Biochemist: What surface does this minibinder cover on its target, the hydrogenase iron-sulfur subunit from Desulfatirhabdium butyrativorans?

The target sequence is: MHHAPPPRTVVLYCSRGGLSAVEAKAVQDNVHNGPVHLVAMPCSSKVDVSHVLNLLAGGADLVLVLACPEGACRFLVGNVRAEKRIRHIQQLLLSAGIENKRVGLVRGGHFQAQDIVDQIAVHS

The starting binder is: PIEFFIKLFKEKSPDPKKSLKELRKFYKELKEYFESRGLSPGEVTNIFIEALIYLIEEYDWDLED

Backbone model:
């Protein structure tokens, strides 16, 4: 029987007030079904579809994007466009019948660790 | 081997944006081919995602339009 690597979650978040280092560690400590890698970005609302797909091909089983805080994003429609991109990836995965790769986007801003842990569980 | 499957997909479905069901058929055919040759489901999934990236980047497949 071949062993499989543990499922991997990548969380992309906005470095301009999305998630503190303390809260990032708390997320890692409270997700027990596999490793969580949190990546700060200058603007997570500008996430590229190819970037997300490359993370999935590189071994991520869930890519979760924490959108920039509402009102803090310099782009008027940035969060709406990010949500459309994530929805398109979800539609591609669903249409292909791929069940072991998931993506999601969370809006709201000012995330606490428990909010993120809950979202990882919902998308798993 | 990826380039072969991408070429076959383009011949069967010249505009993937028009039919998401053609993506499901493409994945099913790729899965049957590689799993019958001993690849794991995870390996097949990664190959398919690489093919999607290739379609997006090389053929200007714009998902937002």
């Amino acid at each position: 029987m071949h062993h499989a690597p543990p499922p991997r979650t990548v969380v992309l978040y906005c470095s301009r007030g999305g998630l503190s280092a303390v809260e990032a560690k708390a997320v890692q400590d409270n997700v027990h079904n596999g490793p969580v890698h949190l990546v700060a970005m200058p603007c997570s609302s500008k996430v590229d579809v190819s970037h997300v797909l490359n993370l999935l091909a590189g071994g991520a089983d869930l890519v979760l994007v924490l959108a920039c805080p509402e009102g803090a994003c310099r782009f008027l429609v940035g969060n709406v466009r990010a949500e459309k991109r994530i929805r398109h990836i979800q539609q591609l995965l669903l249409s292909a019948g791929i069940e072991n790769k998931r993506v999601g986007l969370v809006r709201g801003g000012h995330f606490q660790a428990q909010d993120i842990v809950d979202q990882i569980a919902v998308h798993s | 081997p990826i380039e072969f499957f991408i070429k076959l997909f383009k011949e069967k479905s010249p505009d993937p944006k028009k039919s998401l069901k053609e993506l499901r058929k493409f994945y099913k055919e790729l899965k049957e081919y590689f799993e019958s040759r001993g690849l794991s489901p995870g390996e097949v999934t990664n190959i398919f995602i690489e093919a999607l990236i290739y379609l997006i980047e090389e053929y200007d497949w714009d998902l937002e339009d």

Structural biologist: It covers two helical stretches and nearby loops, with a mix of nonpolar and charged side chains. Every structure and binding outcome here is computed, and none is measured. The starting binder, our first baseline, has no reliable pose.

Biochemist: The first mutant changes the binder from R to Y at position 24, Y to M at position 27 and I to E at position 49. What happens?

Structural biologist: Predicted binding is weaker, so we keep the start. Two mutations lie in the second helix and one in the third, but neither design docks convincingly, so contacts cannot assign blame.

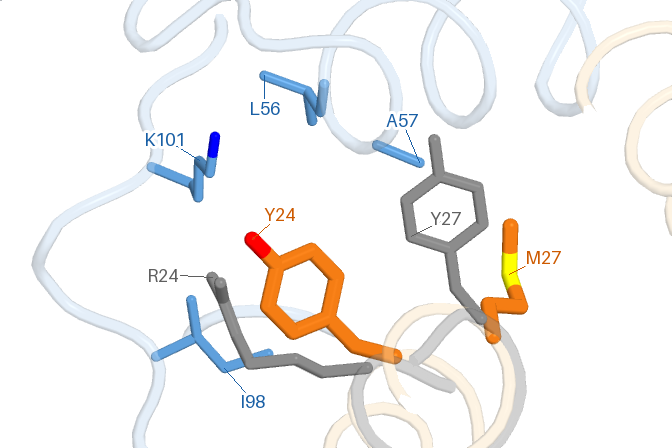
R to Y at position 24 and Y to M at position 27 near target L56, A57, I98 and K101, with the old binder overlaid on the new pose, old side chains gray, new ones orange and target residues blue. Here and below, any dashes link polar atoms that lie close in one sampled model; a bond that most other predictions lack is treated as absent in the text.

Biochemist: What about I to T at position 49 alone?

Structural biologist: Predicted affinity is essentially unchanged, and the baseline stays. Threonine is smaller and more polar, but with the pose still uncertain, this says little about the position.

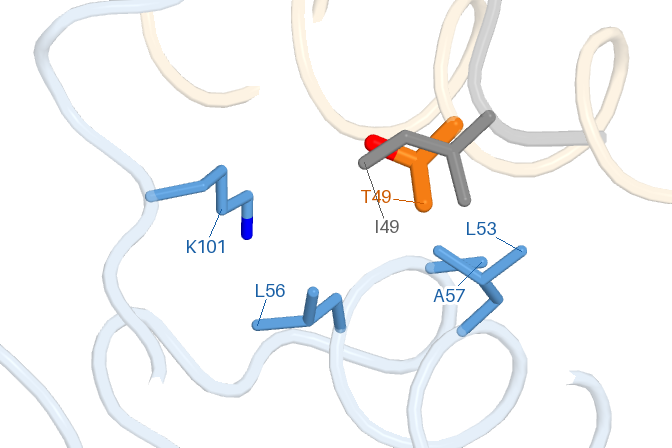
I to T at position 49, with target L53, L56, A57 and K101.

Biochemist: And E to P at position 57?

Structural biologist: The modelled interaction stays about the same. Proline can disturb a helix, here the third, but there is no dependable interface to judge it by. We leave it behind.

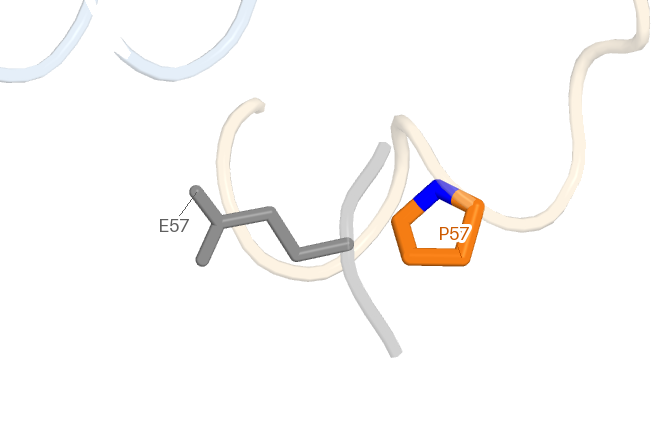
E to P at position 57, with the old binder overlaid on the new pose and no target residue near enough to draw.

Biochemist: What does E to S at position 64 do?

Structural biologist: Predicted binding holds level. Removing this charge from the binder's C-terminal loop does not settle the pose, and the start remains the baseline.

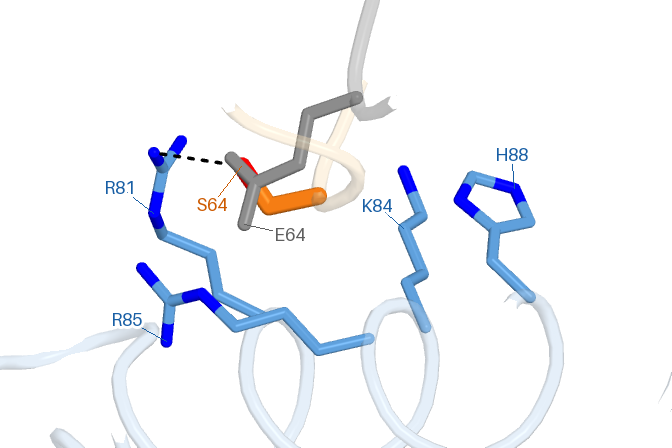
E to S at position 64, with target R81, K84, R85 and H88.

Biochemist: How about Y to F at position 27?

Structural biologist: Predicted binding is stronger, and this becomes the baseline. A credible pose appears, with binder F27 resting against target S95 and A96. The mutation removes only a hydroxyl, so I infer that this spot suits a nonpolar ring, which spares the cost of burying a polar group.

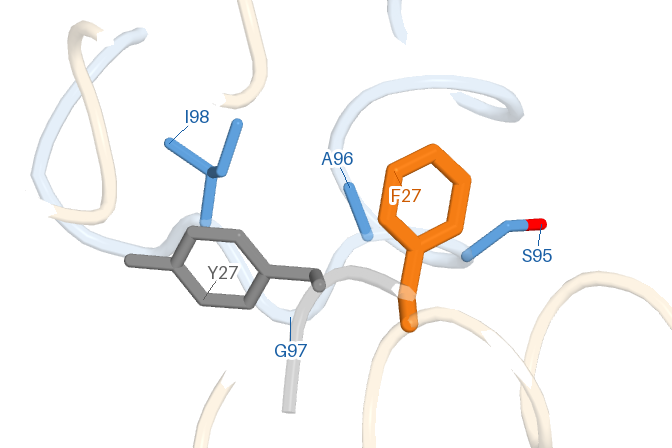
Y to F at position 27, with target S95, A96, G97 and I98.

Biochemist: On that background, what comes of E to A at position 64?

Structural biologist: Predicted affinity hardly moves, so the baseline stands. Glutamate only grazes target R85 and H88, and alanine only grazes K84 and H88. Binder F48 gains target A96, while binder E57 leaves target S50. The glutamate's charge seems to contribute little.

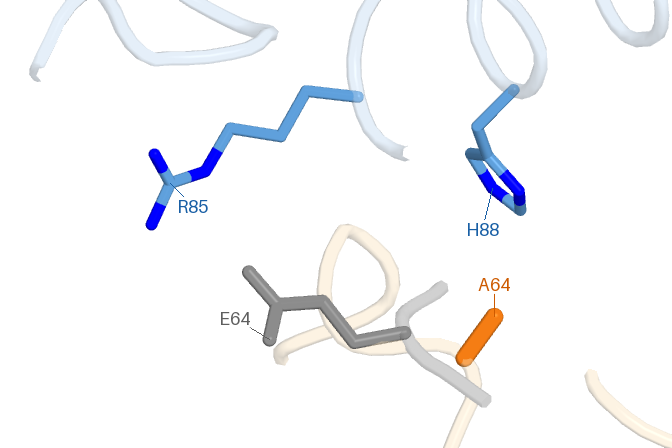
E to A at position 64, with target R85 and H88.

Biochemist: And next door, L to S at position 63?

Structural biologist: It is about equal by the score, and we do not keep it. Leucine lies against target L92 and makes a backbone hydrogen bond to H88, whereas serine merely brushes H88. Binder E57 again leaves target S50. The contacts do not explain why these losses cost so little.

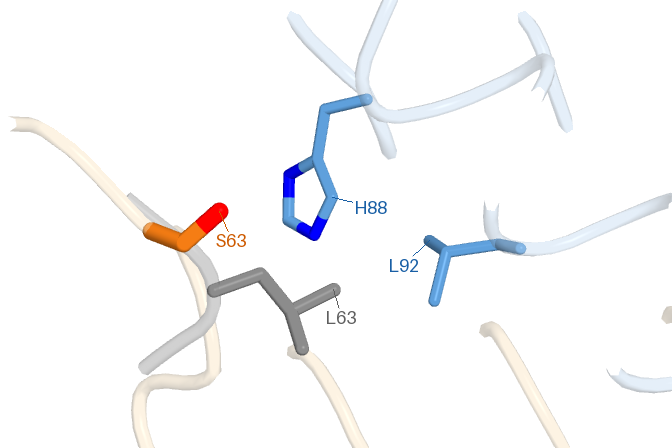
L to S at position 63, with target H88 and L92.

Biochemist: What about E to P at position 64?

Structural biologist: The modelled interaction gets stronger, and proline joins the baseline. It sits against target H88, which glutamate only skimmed. Binder W61 also gains H88, binder I56 gains target L92, and binder F48 gains target I98, although binder L63 and E57 leave target L92 and S50, respectively. Since serine and alanine made no difference, the gain probably comes from proline's ring, which offers a packing surface and stiffens the loop.

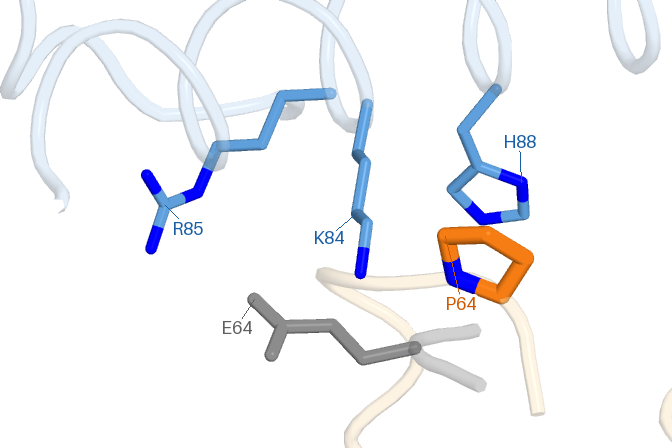
E to P at position 64, with target K84, R85 and H88.

Biochemist: In the same loop, how does D to N at position 62 fare?

Structural biologist: Predicted affinity falls sharply, so aspartate stays. Binder D62 forms a salt bridge with target R85, touches target V49 and hydrogen bonds to its backbone. Asparagine, similar in size but neutral, holds no lasting contact. Packing shifts too, with binder I56 losing target L92. The negative charge likely anchors the loop.

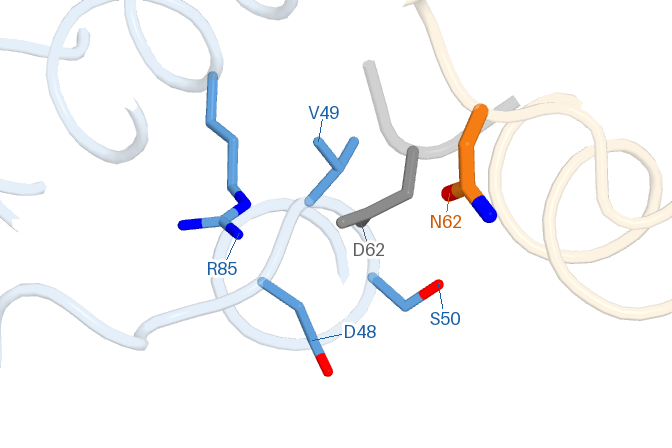
D to N at position 62, with target D48, V49, S50 and R85.

Biochemist: What happens with I to A at position 49?

Structural biologist: Predicted binding is much weaker, and we discard the mutant. Binder I49 nestles among target L53, L56, A57 and K101, and with alanine there is no trustworthy pose. A methyl group presumably cannot fill that space. Threonine may have looked harmless earlier because there was no settled interface to lose.

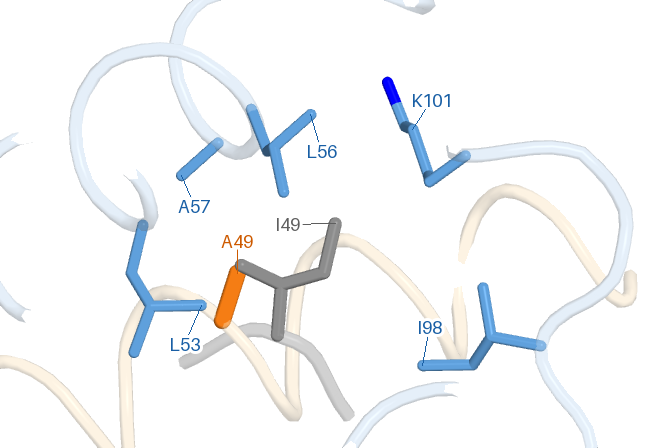
I to A at position 49, with target L53, L56, A57, I98 and K101.

Biochemist: And N to D at position 46, in the same helix?

Structural biologist: That is predicted to weaken binding, so it is dropped. Asparagine lightly touches target A57, and aspartate has no stable partner. Binder I49 trades target L53 and L56 for I98, and binder F48 loses I98. An unpaired charge beside the nonpolar patch may displace the helix.

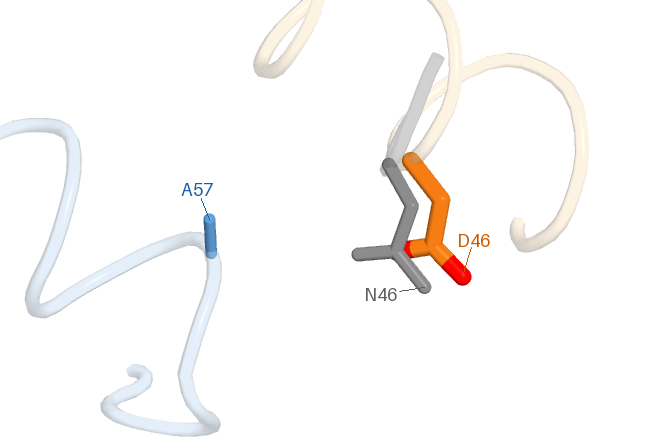
N to D at position 46, with target A57.

Biochemist: What about I to L at position 2, L to M at position 30 and G to N at position 42 together?

Structural biologist: The mutant is superior by the score, and all three mutations enter the baseline. Positions 2 and 30, in the first and second helices, have no persistent target contact before or after. In the third helix, N42 just reaches target N100, which glycine does not. Binder D62 also gains packing against target R85. These small changes do not clearly explain the gain, and no single mutation can take the credit.

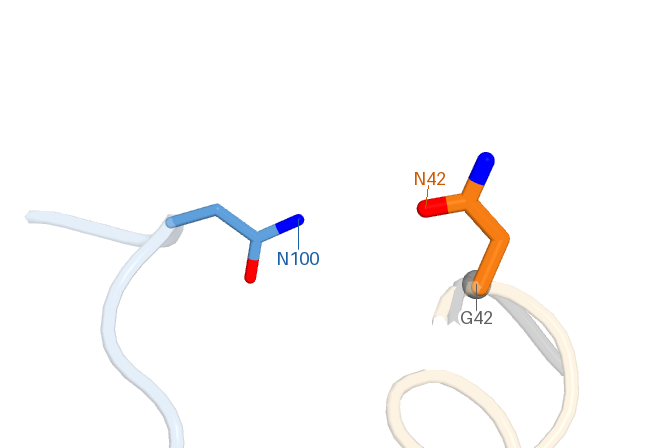
G to N at position 42, with target N100.

Biochemist: Now take I to L at position 56, E to K at position 57 and L to K at position 63. What results?

Structural biologist: The modelled interaction gets far weaker, and none is kept. Binder position 56 still touches target V49 but swaps L92 for L53. Neither lysine finds a steady partner, whereas binder E57 grazes target S50 and binder L63 leans on target R85. Binder W61 loses packing on target H88, and binder D62 its hydrogen bond to target V49. This mutant alone cannot separate the causes.

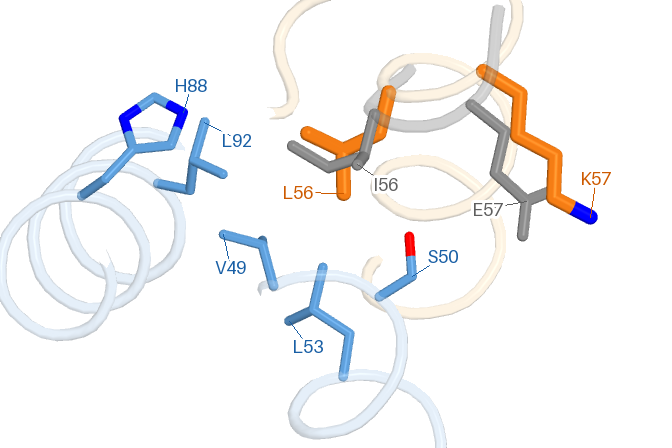
I to L at position 56 and E to K at position 57, with target V49, S50, L53, H88 and L92.

Biochemist: And P to D at position 14, F to Y at position 27 and I to L at position 56?

Structural biologist: Predicted affinity falls steeply, leaving the baseline in place. The pose shifts, with position 27 moving from target A96 to G97 and I98. Binder position 56 gives up target V49 and L92 for a faint touch on L53, and binder W61 loses target H88. New contacts from binder L23 and R24 to target A96 do not appear to compensate. Position 14, in a loop, stays off the interface.

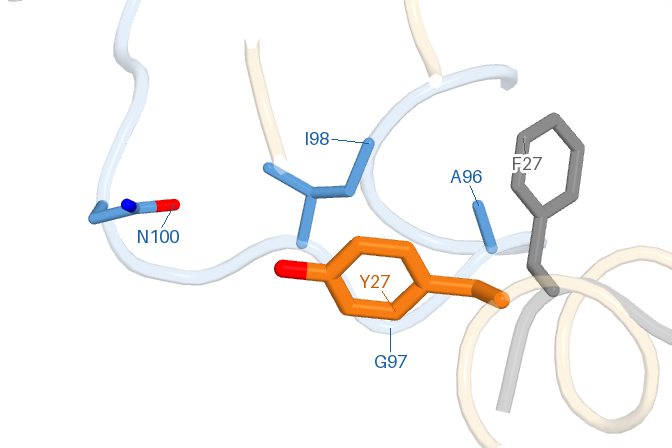
F to Y at position 27, with the old binder overlaid on the new pose, near target A96, G97, I98 and N100.

Biochemist: What does I to L at position 56 do by itself?

Structural biologist: It is predicted to weaken binding greatly, so isoleucine stays. Isoleucine spans target V49 and L92, while leucine reaches only L92. Binder W61 loses packing on target H88, and binder D62 its hydrogen bond to target V49 and packing on R85. The side chains are isomers, so shape seems decisive, with isoleucine's branch near the backbone helping seat the helix and adjoining loop. This mutation could account for both preceding losses.

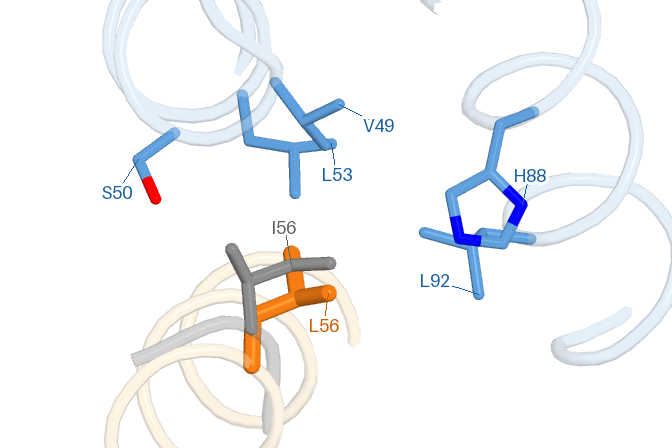
I to L at position 56, with target V49, S50, L53, H88 and L92.

Biochemist: How about F to Y at position 27, L to F at position 52 and L to K at position 63?

Structural biologist: That mutant is far inferior by the score and is set aside. Tyrosine again moves from target A96 to I98, and lysine loses target R85. Phenylalanine at binder position 52 keeps leucine's contact with target L92, but binder I56 loses both target V49 and L92. The larger ring may crowd that area, though its effect is not isolated.

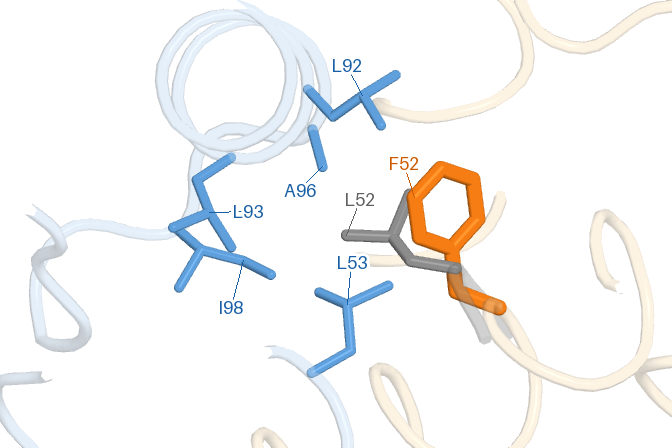
L to F at position 52, with target L53, L92, L93, A96 and I98.

Biochemist: And L to K at position 63 alone?

Structural biologist: Predicted binding is far weaker, so leucine remains. Lysine loses leucine's contact with target R85, binder D62 loses its salt bridge to that arginine, and binder W61 slips off target H88. Serine was tolerated on an earlier baseline, so I suspect the positive charge, repelled by R85, matters more than the missing leucine.

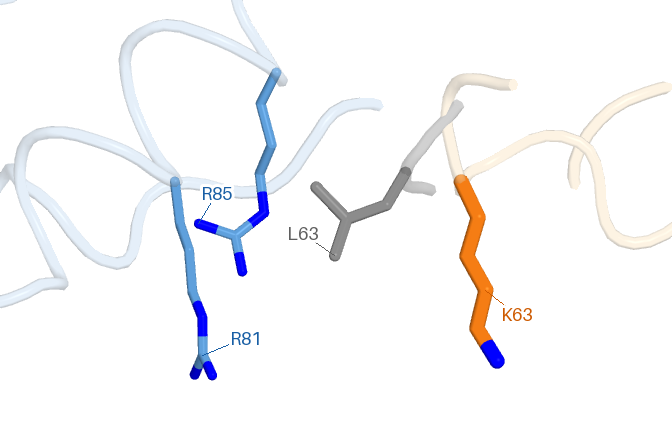
L to K at position 63, with target R81 and R85.

Biochemist: What about F to M at position 27?

Structural biologist: Predicted affinity falls a long way, and we keep phenylalanine. Methionine still touches target A96, and binder N42 gains a hydrogen bond to target N100. However, binder I56 loses target V49, and binder W61 loses its packing and backbone hydrogen bond with target H88. A rigid ring may orient the whole binder better than a flexible chain does.

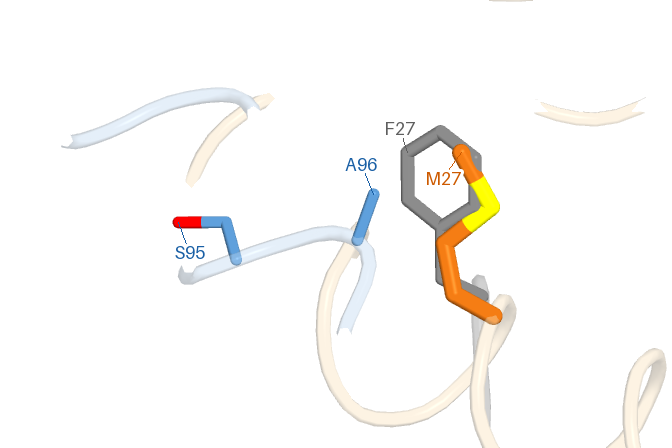
F to M at position 27, with target S95 and A96.

Biochemist: Which design comes out best overall?

Structural biologist: The baseline carrying L2, F27, M30, N42 and P64. Its predicted binding is far stronger than the start's, and its interface is confidently modelled.

Its sequence is: PLEFFIKLFKEKSPDPKKSLKELRKFFKEMKEYFESRGLSPNEVTNIFIEALIYLIEEYDWDLPD

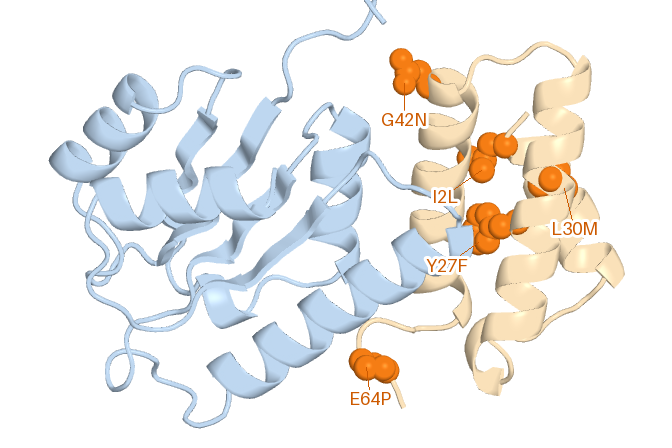
The whole final complex, with the target pale blue, the binder pale orange and side chains that differ from the start as orange spheres.

Biochemist: So what does this target want from a binder?

Structural biologist: The predictions favor a closely fitted nonpolar helix face. Binder I49 fills the space among target L53, L56, A57 and K101, and binder I56 bridges target V49 and L92, supported by binder F48, L52 and I53. Binder position 27 prefers a phenylalanine ring against target A96. In the C-terminal loop, they favor aspartate at 62 to pair with target R85, and proline at 64 joining binder W61 against target H88. In the binder, they argue against alanine at 49, leucine at 56, tyrosine or methionine at 27, aspartate at 46, neutralizing D62, and placing lysine at 63 beside the target's positive charge.